Designing an antibody Fv against molybdopterin converting factor

The target is molybdopterin converting factor from Bacteroidota, possibly one domain of it.

Target sequence: MSNLIHIKAFGMIAEKMGKVSLELENPGSTAALKNELFAQFPVLKSMKFSLAVNKKLVMEDSELAPGVEVALLPPFSGG

Starting Fv: VH: QVQLVQSGAEVKKPGASVKVSCKASGYTLTDLVDSWVRQAPGQGLEWMGVIILGAYVFYAQKLQGRVTMTTDTSTSTAYMELRSLRSDDTAVYYCARGSYGKPNVWGQGTTVTVSS VL: DIQMTQSPSSLSASVGDRVTITCRASEDIDDDLSWYQQKPGKAPKLLIYAADKLDTGVPSRFSGSGSGTDFTLTISSLQPEDFATYYCQQDWLLLTFGQGTKLEIK

Computed backbone of the complex, before any changes:
Amino acid sequence: MSNLIHIKAFGMIAEKMGKVSLELENPGSTAALKNELFAQFPVLKSMKFSLAVNKKLVMEDSELAPGVEVALLPPFSGG
Amino acid sequence: QVQLVQSGAEVKKPGASVKVSCKASGYTLTDLVDSWVRQAPGQGLEWMGVIILGAYVFYAQKLQGRVTMTTDTSTSTAYMELRSLRSDDTAVYYCARGSYGKPNVWGQGTTVTVSS
Amino acid sequence: DIQMTQSPSSLSASVGDRVTITCRASEDIDDDLSWYQQKPGKAPKLLIYAADKLDTGVPSRFSGSGSGTDFTLTISSLQPEDFATYYCQQDWLLLTFGQGTKLEIK
């Protein structure tokens, strides 16, 4: 049973993180994930982005199943 | 300078499918974002979906299940396929291509007519 | 989905007039708002991106303003070539368009 989740980043998010992907221990929820990302990449605290879990946009805090892919999507205008 | 050239006009019967192509020429953008937009006669612009680097595809909810968008990176061509066509799918179909933080370039449009 | 509502749906004006078109988003989209011009038989043309930034080659009589949920496109002195339909588009989530504003000659 994998405790990992897979993060992909796009646009300015990837540039500021210095990575297009990484793996993290599953923090359990999208809110917890944001906190972990802010801890590892403080620059993200001042940036706007949305989350897609297994390629579906997430509008509210949601549980994260083991092994899911989470995309960090900036505004398409770069906003 | 990127130019987008779309495939030619199509006439289809209800129940059929159509696949529109959109080929880019010029240099390839990073963080490629392909959008498809349609416009029925006399109507406004309707966003259909977006492809991000061929990895993430998001469709308009009303089209979910009937539309497939793909990218062939070897030919710099995006495709939009709409299935189970109805007369109200008659429209001009546009592709638009860009990257995050950059204005989109638009194709010339492809007229699809669905009639008995 | 984020809904975009334009006002008015149509507008009649004369050459030289100042024209204002508004766009309201159903939720906060910051400045992730574009304005497009479309003439019959042609693809949309980008005018304004990031709410207030003119695309290359767009005449300075066009301006955009707003942030959050309320946005405005202004044409300071209407020219004959400006009669067209105008669309706002949010590009924060799922890229929805407003219903359009048809600008006609009076």
């Amino acid at each position: 049973m994998s405790n990992l989740i897979h993060i992909k980043a796009f646009g300015m998010i990837a540039e500021k993180m210095g990575k297009v992907s990484l793996e993290l221990e599953n923090p359990g929820s999208t809110a917890a994930l944001k906190n972990e990302l802010f801890a590892q990449f403080p620059v993200l605290k001042s940036m706007k982005f949305s989350l897609a879990v297994n390629k579906k946009l997430v509008m509210e805090d949601s549980e994260l199943a083991p092994g899911v892919e989470v995309a960090l999507l900036p505004p398409f205008s770069g906003g | 300078q990127v130019q987008l050239v779309q495939s030619g006009a199509e006439v289809k019967k209800p129940g059929a499918s159509v696949k529109v192509s959109c080929k880019a020429s010029g240099y390839t953008l990073t963080d490629l974002v392909d959008s498809w937009v349609r416009q029925a006669p006399g109507q406004g612009l309707e966003w259909m979906g977006v492809i991000i680097l061929g990895a993430y595809v998001f469709y308009a909810q009303k089209l979910q299940g009937r539309v497939t968008m793909t990218t062939d990176t070897s030919t710099s061509t995006a495709y939009m396929e709409l299935r189970s066509l109805r007369s109200d799918d008659t429209a001009v179909y546009y592709c638009a291509r860009g990257s995050y933080g950059k204005p989109n370039v638009w194709g010339q449009g492809t007229t699809v007519t669905v009639s008995s | 989905d984020i809904q975009m509502t334009q006002s008015p749906s149509s507008l009649s004006a004369s050459v030289g007039d100042r024209v204002t078109i508004t766009c309201r988003a159903s939720e906060d989209i910051d400045d992730d708002l574009s304005w497009y011009q479309q003439k019959p038989g042609k693809a949309p043309k980008l005018l304004i991106y990031a709410a207030d930034k003119l695309d290359t080659g767009v005449p300075s009589r066009f301006s955009g303003s707003g942030s959050g949920t309320d946005f405005t496109l202004t044409i300071s002195s209407l020219q004959p070539e400006d009669f067209a339909t105008y669309y706002c588009q949010q590009d924060w989530l799922l890229l929805t368009f407003g219903q359009g504003t048809k600008l006609e000659i009076k």

Numbering is sequential along each chain. Binder residues carry VH or VL; all others are the target's. The site combines hydrophobic residues (F10, L57, L73), lysines (K8, K48, K55) and a tail, P74 to G79, that includes F76. All structures and binding effects here are computed, not measured. Each step modifies the parent, the best design so far.

1. Q: VH G101 grazes the tail, and VL L94 rests on L57. What is the expected binding outcome of VH G101T with VL L94V? A: Probably greatly diminished binding. The variant cannot be placed reliably; threonine may fit poorly where glycine sits, but either replacement could be responsible.

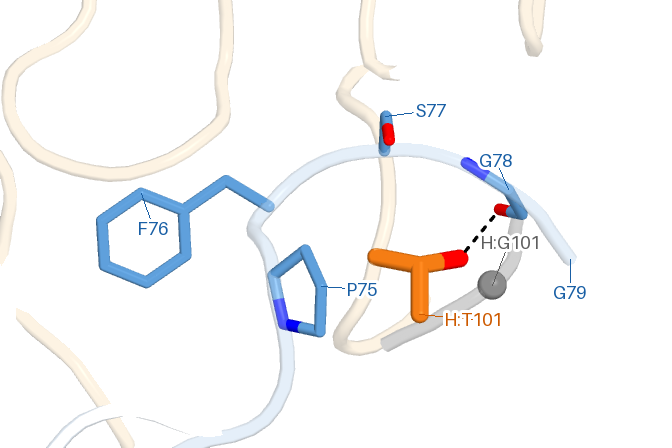
VH G101T near target P75 to G79, with the old side chain gray, the new orange and target residues blue. Only one of the repeated predictions is pictured each time, with dashes for its possible hydrogen bonds; the discussion ignores those that don't recur across predictions.

2. Q: VH F58 covers A52, K55, K56, L57 and L73; VH G101 skims the tail. Should VH F58L with VH G101Y go into affinity maturation? A: No; the pair is predicted to undermine binding. No dependable complex emerges. Leucine may underfill the patch, or tyrosine may crowd the tail.

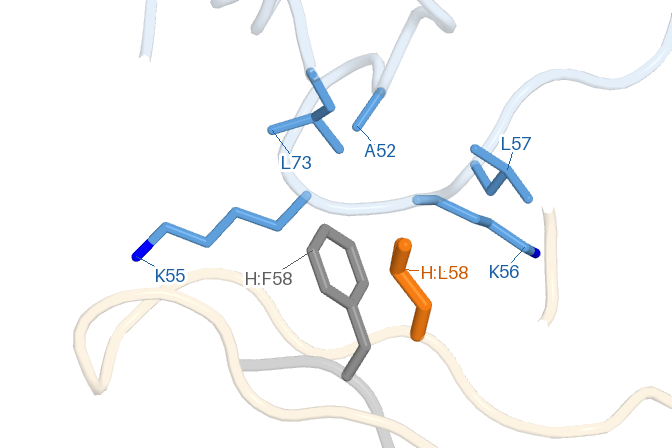
VH F58L near target A52, L57 and L73.

3. Q: VH F58 covers that same patch, and VH Y100 contacts F10, G11 and P74 to F76. Is VH F58Y with VH Y100A predicted to bind more strongly? A: No, more weakly. Its placement is uncertain, though alanine plausibly sacrifices a ring linking F10 to the tail.

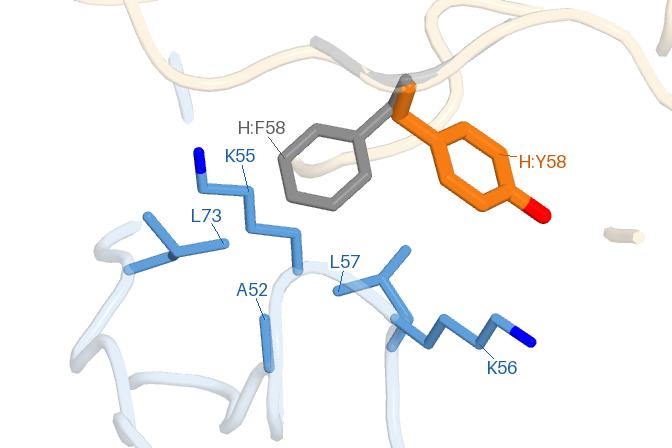
VH F58Y, overlaid on the parent's pose, near target A52, L57 and L73.

4. Q: VH A55 grazes K55; VL L94 contacts L57. Claim: VH A55E with VL L94P binds better than the parent. Agree or disagree? A: Agree; predicted binding improves, and this becomes the parent. The glutamate forms a salt bridge with K8, perhaps outweighing repulsion from nearby E69. The proline only brushes L57 and M59, while VH V50 gains contact with F76. Either replacement may contribute.

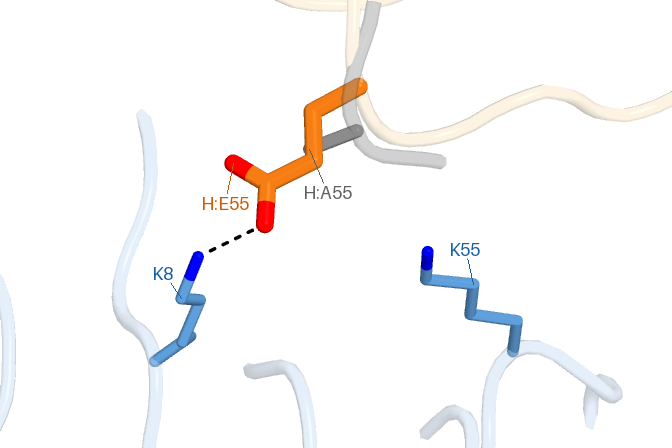
VH A55E near target K8 and K55.

5. Q: VL Q89 brushes G78 and G79; VL L93 contacts L57 and F76. What is the expected outcome of VL Q89D with VL L93Y? A: Probably much weaker binding. Tyrosine hydrogen-bonds to the P74 and F76 backbone but leaves L57. Aspartate finds no steady target partner, so its charge may be costly.

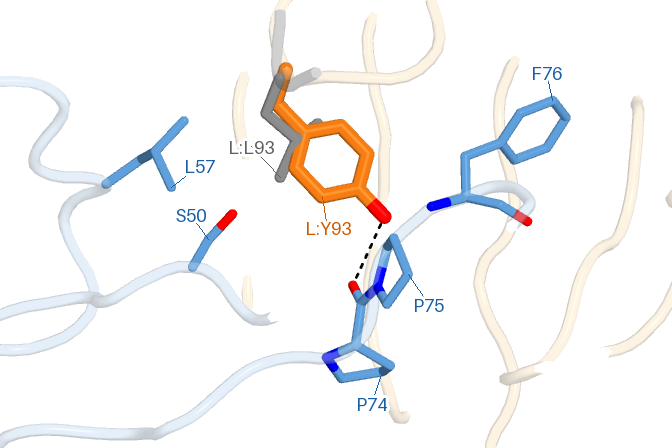
VL L93Y near target L57, P74 and F76, with the parent overlaid on the new pose.

6. Q: VH V33 touches F76; VL W92 spans K48, F49, S50 and P75. Should VH V33I with VL W92F go forward? A: No; predicted binding falls sharply. Isoleucine keeps F76, but phenylalanine loses F49 and S50, and the salt bridges from VL D30 and VL D31 to K48 disappear. Tryptophan's larger ring may organize this region.

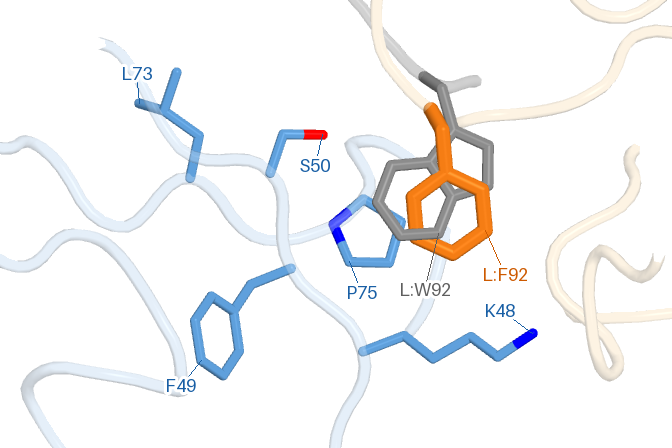
VL W92F near target K48, F49, S50 and P75.

7. Q: VH S35 grazes G79; VL D91 contacts S77 and makes a backbone hydrogen bond with F76. Is VH S35R with VL D91I predicted to bind more strongly? A: No, far more weakly. With no reliable structure, crowding of the tail by arginine or branched isoleucine is only a guess.

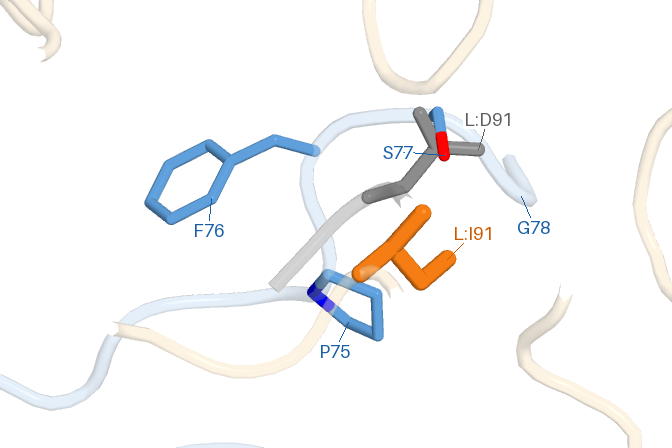
VL D91I near target P75 to G78.

8. Q: VH Y100 hydrogen-bonds to the P74 backbone; VL D91 holds F76 and S77. Claim: VH Y100F with VL D91N binds better. Agree or disagree? A: Disagree; the prediction is about equal, so the parent stays. Phenylalanine keeps the ring contacts but loses the hydrogen bond, while asparagine adds one to the G78 backbone. The effects may cancel, or both be small.

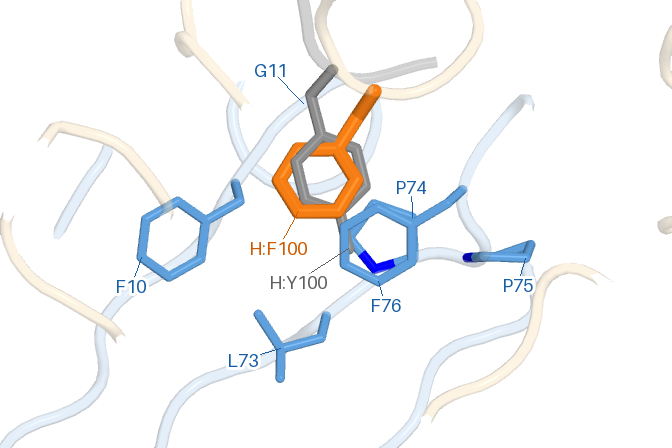
VH Y100F near target F10, G11, P74 and F76.

9. Q: VH V33 and VL D91 both touch F76. What is the expected outcome of VH V33I with VL D91N? A: Probably unchanged binding, and neither is kept. Both new residues retain F76, suggesting that these conservative replacements are tolerated.

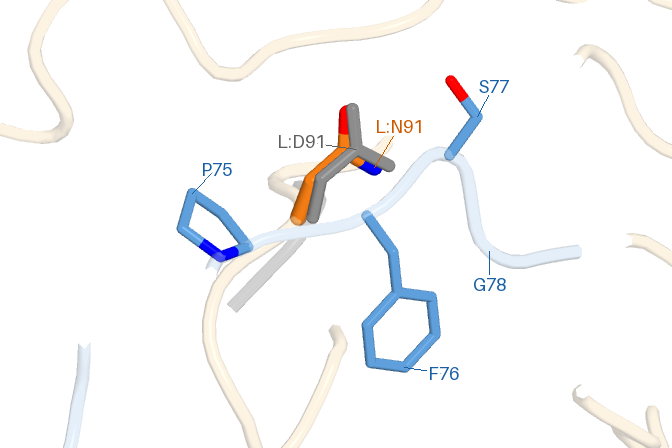
VL D91N near target F76, S77 and G78.

10. Q: VH G101 grazes S77; VL P94 brushes L57 and M59. Should VH G101T with VL P94F go forward? A: No; modelled binding suffers greatly. Phenylalanine settles on L57 and threonine skims G79, but VH V33 loses F76 and VH I52 loses F10. Added bulk may displace these central contacts.

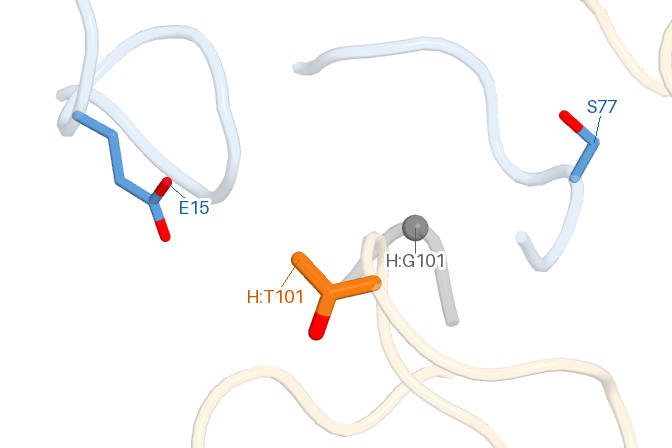
VH G101T near target E15 and S77.

11. Q: VL A50 skims S77; VL L95 contacts F76. Is VL A50L with VL L95F predicted to bind more strongly? A: No, more weakly. Leucine merely brushes the tail. Phenylalanine keeps F76 while VH V50 loses it, perhaps because space there is limited.

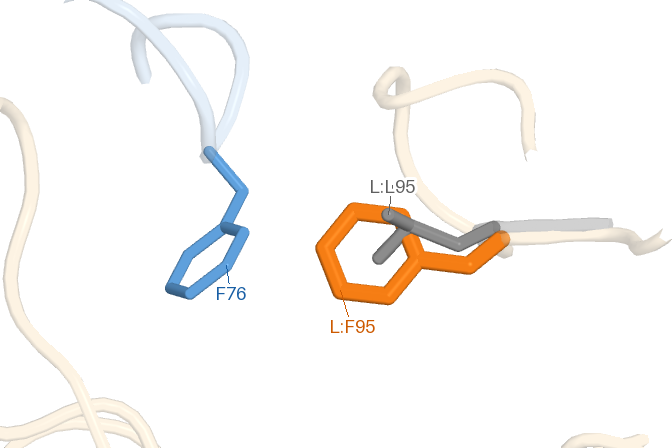
VL L95F near target F76.

12. Q: VH G98 has no steady target contact; VL D91 holds F76 and S77. Claim: VH G98S with VL D91N binds better. Agree or disagree? A: Agree; computed binding improves, making this the parent. Asparagine adds hydrogen bonds to the F76 and G78 backbone, and VL Q89 adds one to G79. Serine makes no steady contact, yet VL D91N brings no gain in steps 8 and 9, so serine may help indirectly by shaping CDR-H3.

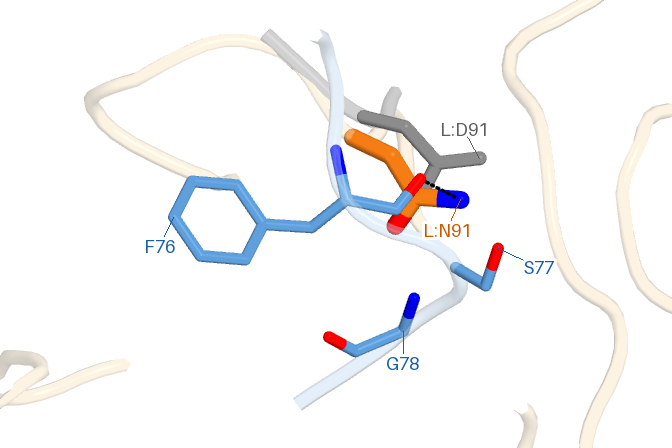
VL D91N near target F76, S77 and G78.

13. Q: In this parent, VH V33 still touches F76, and VL W92 spans K48 to S50 and P75. What is the expected outcome of VH V33I with VL W92F? A: Probably diminished binding. Isoleucine keeps F76, phenylalanine again loses F49 and S50, and VH I52 leaves F10 and F76. Given step 9, losing tryptophan is the likelier cause.

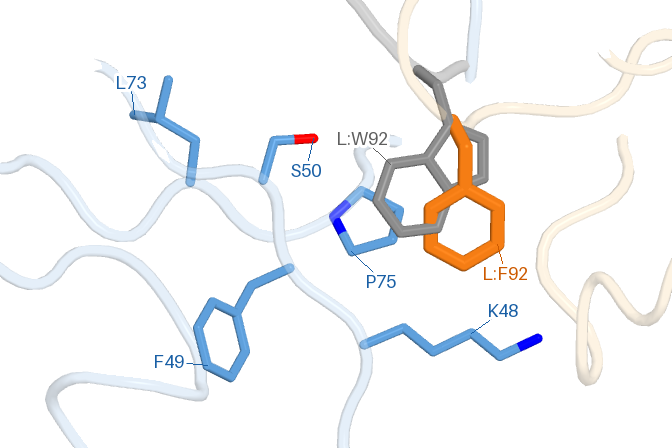
VL W92F near target K48, F49, S50 and P75.

14. Q: VH S35 contacts G79; VH Y100 meets F10, G11, P74 and F76. Should VH S35T with VH Y100L go forward? A: No; predicted binding drops steeply. Threonine keeps G79, but leucine loses G11 and the P74 hydrogen bond. Since step 8 tolerates losing that bond, the missing ring or threonine's extra methyl may matter more.

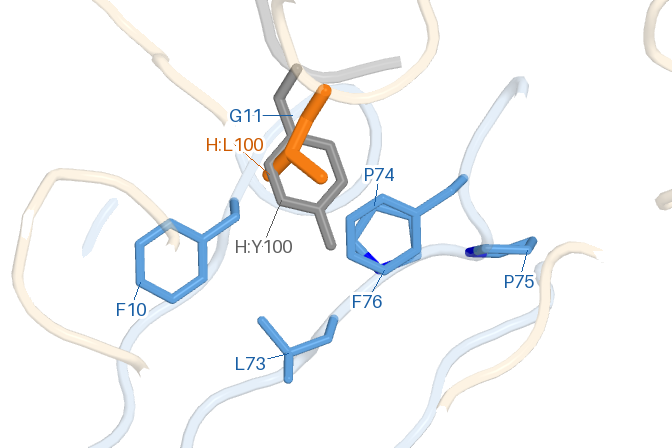
VH Y100L near target F10, G11, P74 and F76.

15. Q: VH S99 lacks steady target contact; VL W92 covers K48 to S50 and P75. Is VH S99T with VL W92F predicted to bind more strongly? A: No, far more weakly. Threonine gains no steady contact and phenylalanine retains only K48, again suggesting too small a ring.

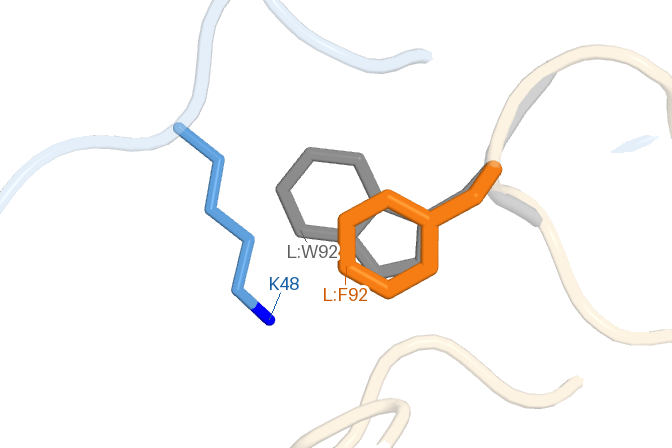
VL W92F near target K48, with the parent overlaid on the new pose.

16. Q: VH Y100 links F10 to the tail, and VL W92 links K48 to it. Claim: VH Y100F with VL W92F binds better. Agree or disagree? A: Disagree; modelled binding is far worse. VH F100 keeps only P74, VL F92 has no steady contact, and the K8 salt bridge disappears. Trimming both aromatics may loosen the whole interface.

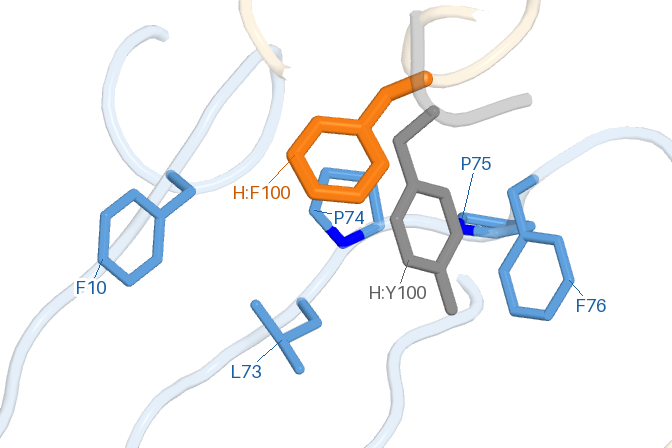
VH Y100F near target F10, P74 and F76, with the parent overlaid on the new pose.

17. Q: VL D30 forms a salt bridge with K48, which VL W92 also touches. What is the expected outcome of VL D30Q with VL W92F? A: Probably much weaker binding. Glutamine only grazes K48, and phenylalanine makes no lasting contact. Losing both charge and ring area likely loosens the hold on this lysine.

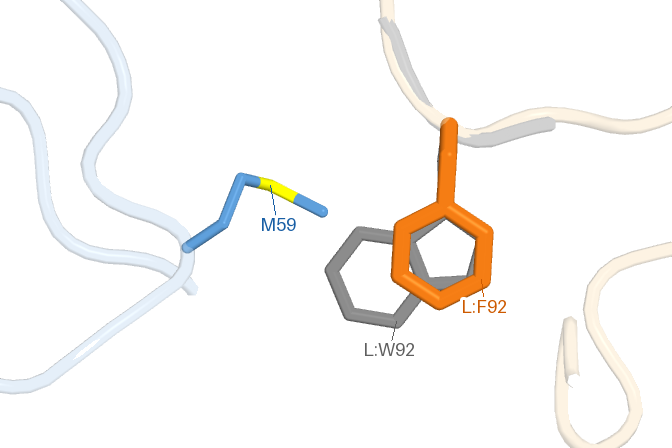
VL W92F near target M59, with the parent overlaid on the new pose.

18. Q: The VH G101 backbone hydrogen-bonds to S77; VL D30 pairs with K48. Should VH G101E with VL D30Q go forward? A: No; predicted binding is far weaker. Glutamine touches K48 without a salt bridge, and glutamate approaches E15, probably causing repulsion. The threonine and tyrosine variants suggest that bulk at VH 101 is also unwelcome.

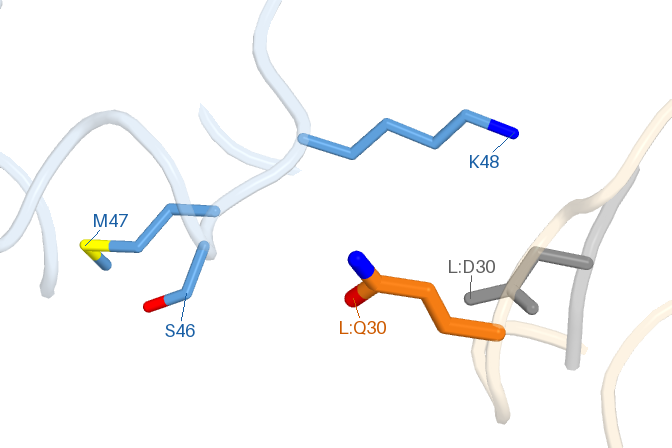
VL D30Q near target S46, M47 and K48.

The best design comes from step 12. It carries VH A55E, VH G98S, VL D91N and VL L94P, and is predicted to bind far better than the start, with a confidently modelled interface.

Final Fv: VH: QVQLVQSGAEVKKPGASVKVSCKASGYTLTDLVDSWVRQAPGQGLEWMGVIILGEYVFYAQKLQGRVTMTTDTSTSTAYMELRSLRSDDTAVYYCARSSYGKPNVWGQGTTVTVSS VL: DIQMTQSPSSLSASVGDRVTITCRASEDIDDDLSWYQQKPGKAPKLLIYAADKLDTGVPSRFSGSGSGTDFTLTISSLQPEDFATYYCQQNWLPLTFGQGTKLEIK

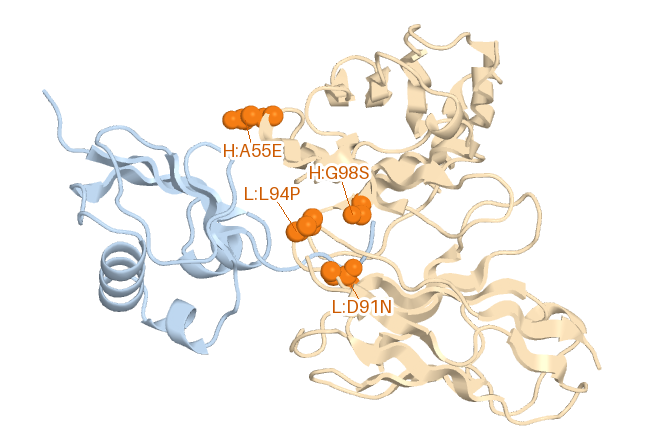
The final complex, with the target pale blue, the binder pale orange and side chains that differ from the start as orange spheres.

The predictions favor a hydrophobic enclosure for F76, built from VH V33, VH V50, VH I52, VL L93 and VL L95. Around it they favor aromatics: VH Y56 on F10, VH F58 on L57 and L73, tyrosine or possibly phenylalanine at VH 100, and especially tryptophan at VL 92. Acidic side chains suit the lysines, with VH E55 facing K8 and VL D30 to VL D32 facing K48. The amides of VL Q89 and VL N91 suit the tail's backbone. VH S98 and VL P94 accompany the gains despite little direct contact.

The predictions discourage replacing VH G101, shrinking VL W92, removing the ring at VH 100, neutralizing VL D30 or adding large side chains around the tail. Because every step pairs two replacements, each single-position preference remains an inference.